The starting design is an 85-residue minibinder of helices and a small β-sheet, set against the cell division protein FtsA from Verrucomicrobiota.

Target sequence: MPLDVEDVVFGGLASAQVVLTQHQKDLGALVIDIGGGTTDYILYADGAVKQSGCIAIGGDHITNDISMGLRIPMARAEKLKIEEGSCVLGNCFPGEMILLKDDSGFAGKEIERETLNTIIHMRLRETLELLKRRLDEEPFINYLGGGIFITGGCSLLNGIDNLAEEIFEMPAHAAHAQTTSGVTAAVENPQFSTAIGLIKYAQAVQTDRPARGFGRILGRIFSGRR

Starting binder: RSFLERLQAMIDAGASQREIEDRIDEMMANGIRPQLLRVDGDTAYFYFQDGSESRLLRVTRQDSGEYTAEMSPITLSEAIRIIAQ

The predicted pose of the binder on its target:
Amino acid sequence: MPLDVEDVVFGGLASAQVVLTQHQKDLGALVIDIGGGTTDYILYADGAVKQSGCIAIGGDHITNDISMGLRIPMARAEKLKIEEGSCVLGNCFPGEMILLKDDSGFAGKEIERETLNTIIHMRLRETLELLKRRLDEEPFINYLGGGIFITGGCSLLNGIDNLAEEIFEMPAHAAHAQTTSGVTAAVENPQFSTAIGLIKYAQAVQTDRPARGFGRILGRIFSGRR
Amino acid sequence: RSFLERLQAMIDAGASQREIEDRIDEMMANGIRPQLLRVDGDTAYFYFQDGSESRLLRVTRQDSGEYTAEMSPITLSEAIRIIAQ
Repeated sequence: MPLDVEDVVFGGLASAQVVLTQHQKDLGALVIDIGGGTTDYILYADGAVKQSGCIAIGGDHITNDISMGLRIPMARAEKLKIEEGSCVLGNCFPGEMILLKDDSGFAGKEIERETLNTIIHMRLRETLELLKRRLDEEPFINYLGGGIFITGGCSLLNGIDNLAEEIFEMPAHAAHAQTTSGVTAAVENPQFSTAIGLIKYAQAVQTDRPARGFGRILGRIFSGRR
Repeated sequence: RSFLERLQAMIDAGASQREIEDRIDEMMANGIRPQLLRVDGDTAYFYFQDGSESRLLRVTRQDSGEYTAEMSPITLSEAIRIIAQ
């Protein structure tokens, strides 16, 4: 049975009450609550709710994607998502493996961390892009001085704030019940610090998929398989 | 036209390996990264997401050492099934 709009709106409002200060609501803010079965959202402008709704995709869909993609039971996929999951592509050592130990009716298995992260990334990117498309029809999305706040169970996934910031092209924060000081992002300042510069350099050097050189990627893939 | 539509049109029209690589490099510079799903023998499967669009690129290494490419629309569920194979 599908969730009705009224249930979704109340869920999003409760999340906003815990996550946002009044100042953030006044500046304009978007709260995205990525729950189990749905992703709820609520958009504030001038201290008031301007839009709310839901997408029928959530953390359970990510768990199902992992279960199907890695051929593991749902319970193991859920545990793996929570304990090891990241939505950041290339955020692992090349060839890094995760061992899923023998357990009650499950034979142990090794899986690639890069594969896990790819599955999680694909689903979350699709979900957030769909939300962005729905919100692009509204004039208020361009006036979010308070930023974007991601909450719910999937807000604990490594890199969810970076992914949301990339997709929405504005500051995003993974947040749970926080004060204004707890939500202030270190990277909101347009003047880059040395630490931010070093992080960006390390990310560029660490991946085997640079912004250029697709032919080099192919050469590495096929030379290594022998 | 999106980056993905233009790339597919190039491939369907028989663009050279160099032309395809150059276009993909341009896409990567614009934040559209190929996501490796699987390597199966001499074929690598890449997933591209750009907005709400997604496509599969199959790259096959030939005996000559050159690559051929084939691109098609794909859903997320289909991409997951490729990973699972």

The binder sits across two patches. Its second helix and sheet residues such as L36, V39, F46 and Y67 cradle a greasy target helix bearing F214, I217, L218, I221 and F222. Its L37, Y47 and L76 gather around the target's M122, while I80 and I83, on its third helix, cover the target's I119. All structures and binding outcomes here come from computation, not measurement. Each mutant is made from the working design, the best so far, and compared with it.

## D25I/L76D

Next to the starting design, the D25I/L76D mutant is predicted to bind far worse. It has no reliable pose, so only the old contacts can guide us. Binder D25 hydrogen-bonds to the backbone of target F214, which an isoleucine side chain cannot do. Binder L76 lies against the target's M122, R123 and E126, where aspartate would probably bury a charge near another acid. Either change could be responsible.

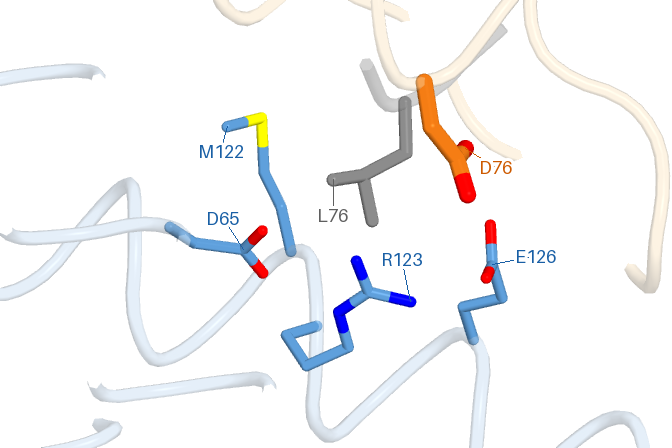
L76D laid onto the earlier pose near target D65, M122, R123 and E126, with the old side chain gray, the new one orange and target residues blue. Here and below, any dashes link polar atoms that lie close in one sampled model; the description keeps to bonds found in a majority of the models.

## Y47L

The Y47L form of the binder is expected to grip the target less tightly. Leucine, on the second strand, still meets target M122, but binder L37 loses its contact with that methionine. A new contact between binder E21 and target G215 does not compensate. The flat ring may help organize the packing around M122.

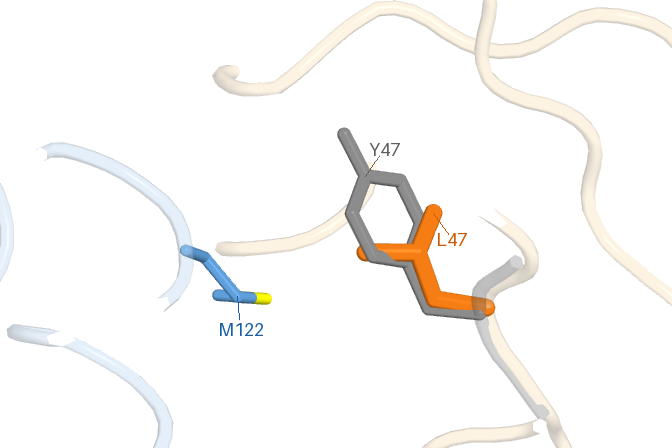
Y47L beside target M122.

## D25M

Under D25M, predicted affinity holds about steady. This second-helix position gives up its contact with target G213 and its hydrogen bond to F214, and methionine rests against the target's A211 and R212 instead. Binder R61 also gains a hydrogen bond to the backbone of target F222. The aspartate's bond appears replaceable, but with no gain, the working design keeps D25.

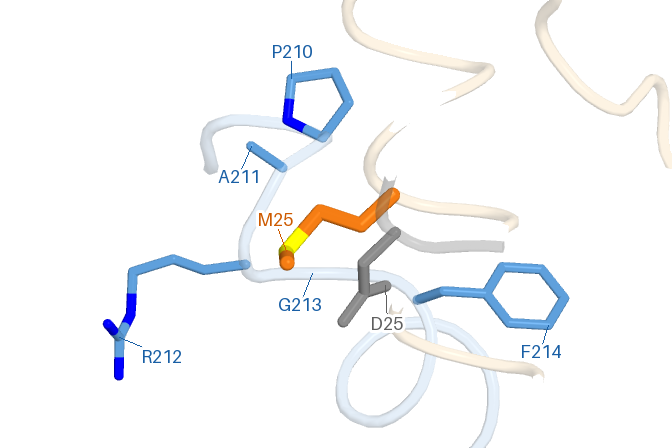
D25M with target P210, A211, R212, G213 and F214.

## L37A

Compared with the working design, the L37A mutant binds far worse in the model, and no dependable pose emerges. L37 reaches from the binder's first strand to target M122. Alanine is nonpolar too, but much shorter, so it probably leaves a gap in the cluster around that methionine.

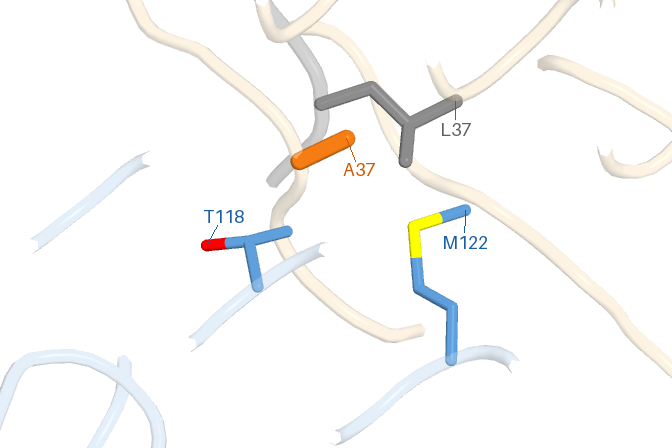
L37A near target T118 and M122.

## A44S

The A44S form is predicted to grip about as tightly as the working design. On the binder's second strand, alanine sits against target F222, whereas serine only grazes I221 and F222. Elsewhere, binder E21 meets target G215 and binder Q49 settles against M122. A small polar group seems acceptable here, but the change is not kept.

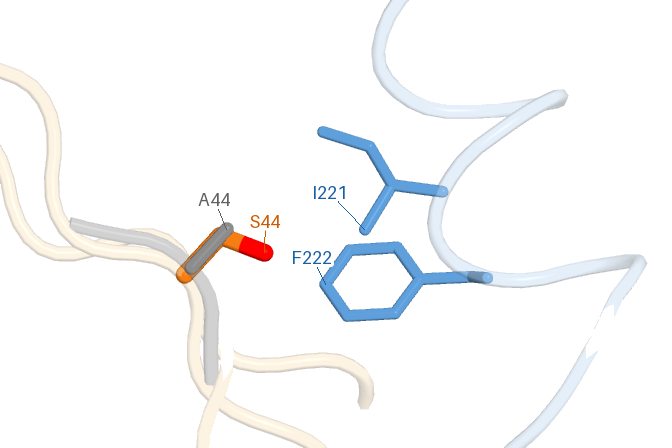
A44S beside target I221 and F222.

## V39I/I83T

Under V39I/I83T, computed affinity drops sharply, and the binder cannot be placed with confidence. Binder V39 touches target I221, and the larger isoleucine might crowd it. Binder I83 covers the target's G69 and I119, where threonine offers less nonpolar surface and adds a hydroxyl. This pair cannot tell us which matters more.

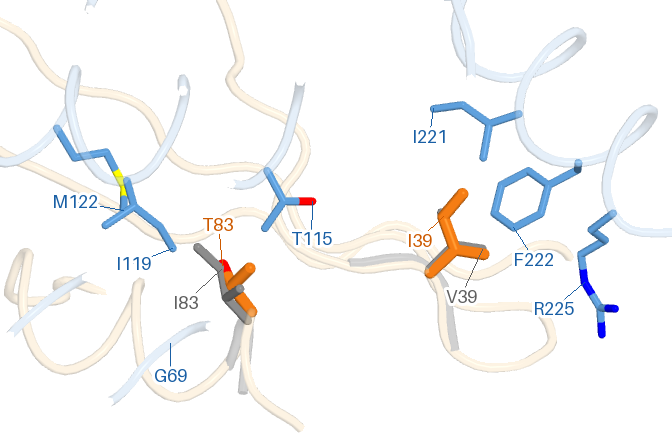
V39I/I83T laid onto the earlier pose among target G69, T115, I119, M122, I221, F222 and R225.

## L36V

Next to the working design, the L36V mutant is modelled to bind about equally well. Leucine on the binder's first strand lies against target I221, which the shorter valine hardly reaches. Shortening appears to cost little here, unlike the deeper cut next door at L37. The working design retains L36.

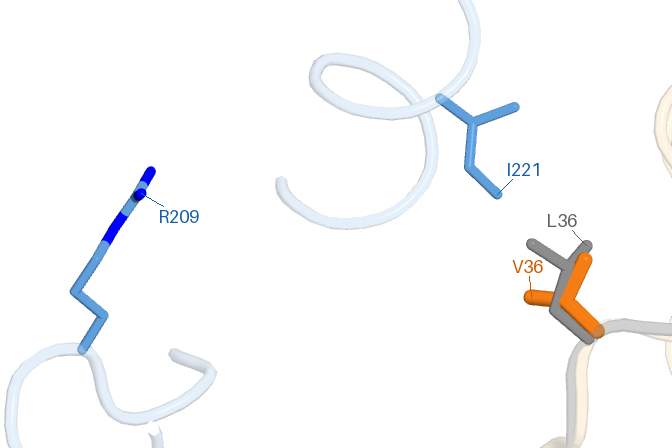
L36V with target R209 and I221.

## Q35K

The Q35K form is predicted to grip the target more tightly. Glutamine on the binder's first strand touches target L89; lysine keeps that contact and extends to H121 and M122. Binder Q49 also packs against M122, and binder R61 bonds to the backbone of target F222. No salt bridge appears, so the benefit plausibly comes from lysine's long hydrocarbon stem lying along the target. Q35K enters the working design.

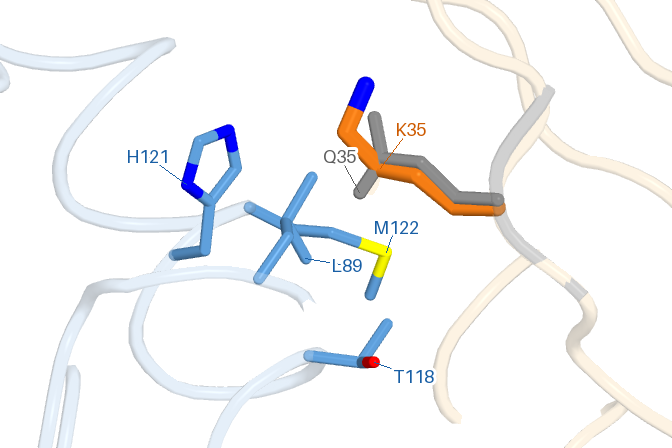
Q35K among target L89, T118, H121 and M122.

## L76P

Under L76P, expected affinity falls steeply, with no trustworthy pose. Proline removes the leucine that fits against target M122, R123 and E126, and it may distort the binder's third helix. This single change also makes L76D the likelier culprit in the first mutant, though D25I remains untested alone.

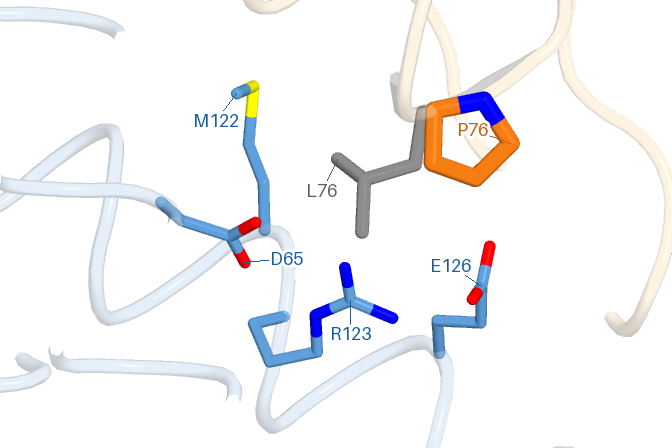
L76P laid onto the earlier pose near target D65, M122, R123 and E126.

## F46L/L57I

Set beside the working design, the F46L/L57I mutant is predicted to bind about as well. Binder F46 spans the target's F214, I217, L218 and I221, while leucine reaches only F214. Binder residue 57, on the third strand, loses steady contact with F214. The binder's P34, K35 and S52 also let go of target F214, L89 and R133, respectively. The contacts do not explain why so much loss costs so little. Neither change is adopted from this mutant.

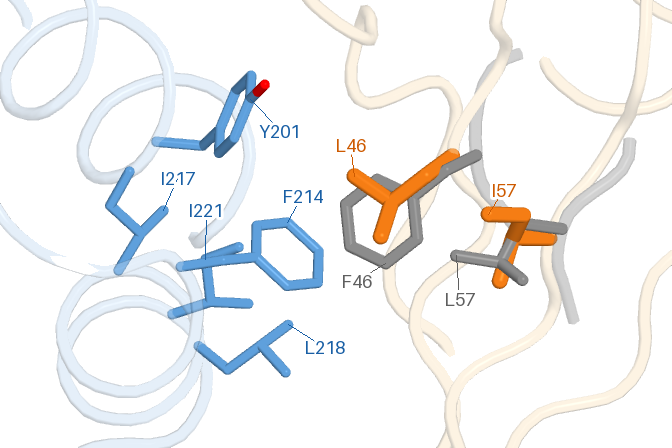
F46L/L57I with target Y201, F214, I217, L218 and I221.

## Y47F

The Y47F form grips about as tightly as the working design in the calculation. Phenylalanine meets target M122 just as tyrosine does. Read alongside Y47L, this suggests that the aromatic ring, a common partner for methionine's sulfur, matters and the hydroxyl is optional. Y47 stays.

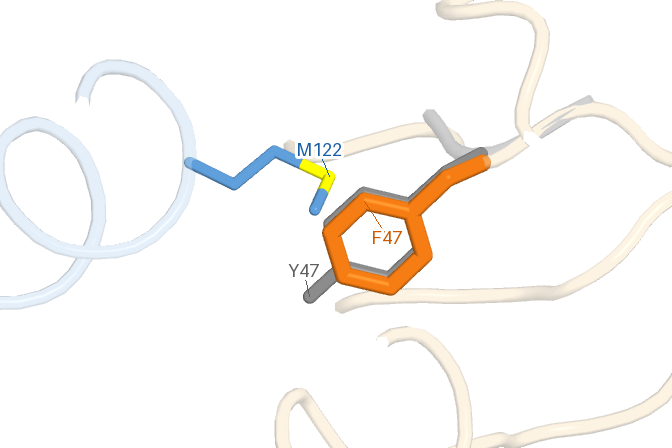
Y47F beside target M122.

## F46L/G51R

Under F46L/G51R, predicted affinity goes up. Binder L46 again touches only target F214, and binder V59 loses its contact with that ring. In a binder loop, G51 scarcely brushes target E129, whereas R51 makes a backbone hydrogen bond to it. Neighboring S52 gains packing and a backbone bond to E129 too, although binder D50 now sits close to that like charge.

The loop is a tempting explanation, perhaps because replacing glycine stiffens it, but neither change is tested alone. Both enter the working design, joining Q35K.

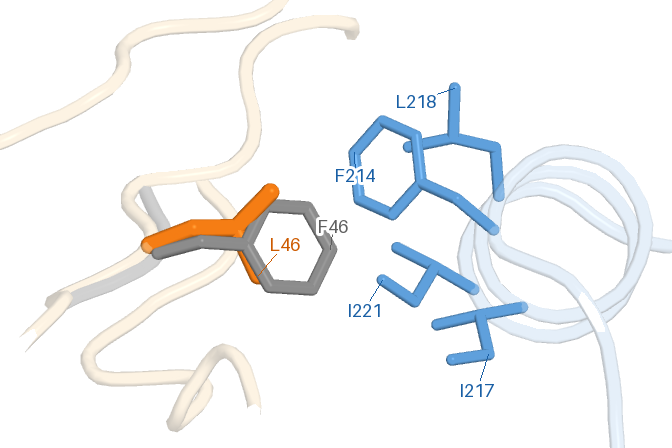
F46L with target F214, I217, L218 and I221.

## Y47L/S52H

Next to the working design, the Y47L/S52H mutant is expected to bind far worse, and its pose is uncertain. Binder S52 nestles against target E129 and L130 and hydrogen-bonds to R133, in a space that may be too tight for histidine. Y47L removes the ring beside target M122 and was already unfavorable alone, so the histidine's share is unknown.

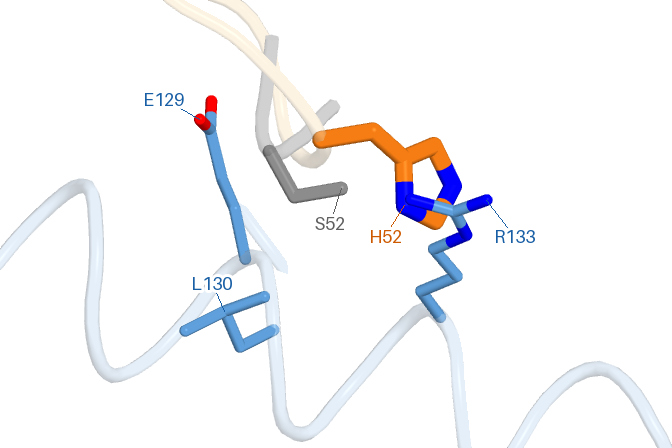
S52H laid onto the earlier pose near target E129, L130 and R133.

## L46V/I83M

The L46V/I83M form is predicted to grip far less tightly, with no convincing pose. Valine may be too short to maintain binder L46's contact with target F214. Methionine may fit the target's G69 and I119 less snugly than the branched I83. Both mutants that replace I83 fare badly, but each carries another change.

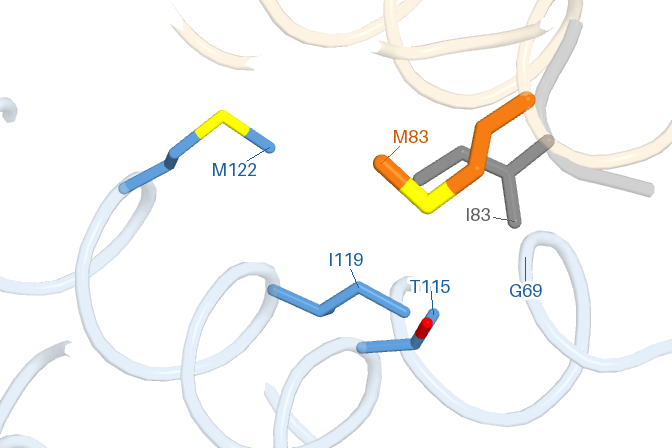
I83M among target G69, T115, I119 and M122.

## L37K/R81K

Under L37K/R81K, modelled affinity goes far down, again without a reliable pose. Binder R81 only skims target M68, and lysine preserves its charge. L37K puts a charge into the nonpolar cluster at target M122. Given the result for L37A, it is the stronger suspect, though it is not isolated.

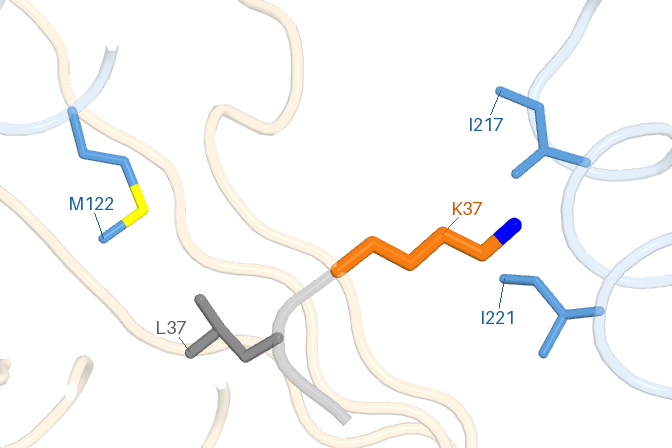
L37K laid onto the earlier pose near target M122, I217 and I221.

## The resulting design

The best design overall carries Q35K/F46L/G51R. It is predicted to bind far better than the start, with a confidently modelled interface.

Final binder: RSFLERLQAMIDAGASQREIEDRIDEMMANGIRPKLLRVDGDTAYLYFQDRSESRLLRVTRQDSGEYTAEMSPITLSEAIRIIAQ

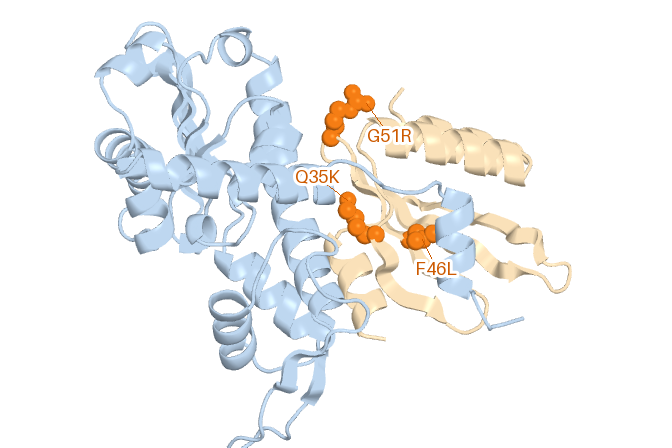
The whole final complex, with the target pale blue, the binder pale orange and side chains that differ from the start as orange spheres.

## What this target wants

Above all, the predictions favor close nonpolar packing around the target's M122. On the binder, that means leucine at 37 and 76 and an aromatic ring at 47, with lysine at 35 stretching from target L89 to M122. Binder I80 and I83 extend this surface over target I119, though their individual contributions are not established.

The target's F214 to F222 helix is held by a largely hydrophobic binder face, including I24, M28, L46, L57, V59 and Y67. This side appears more forgiving, accepting methionine at 25, valine at 36 or serine at 44 with little predicted effect. At the polar edge, the favored design has a loop with R51 and a small S52, bonding to target E129 through its backbone and to R133 through the serine.

The predictions argue against alanine at binder position 37, leucine at 47 and proline at 76. Evidence from paired changes also suggests, less firmly, avoiding charge at 37 or 76, bulk at 52, anything smaller than leucine at 46, and replacement of I83.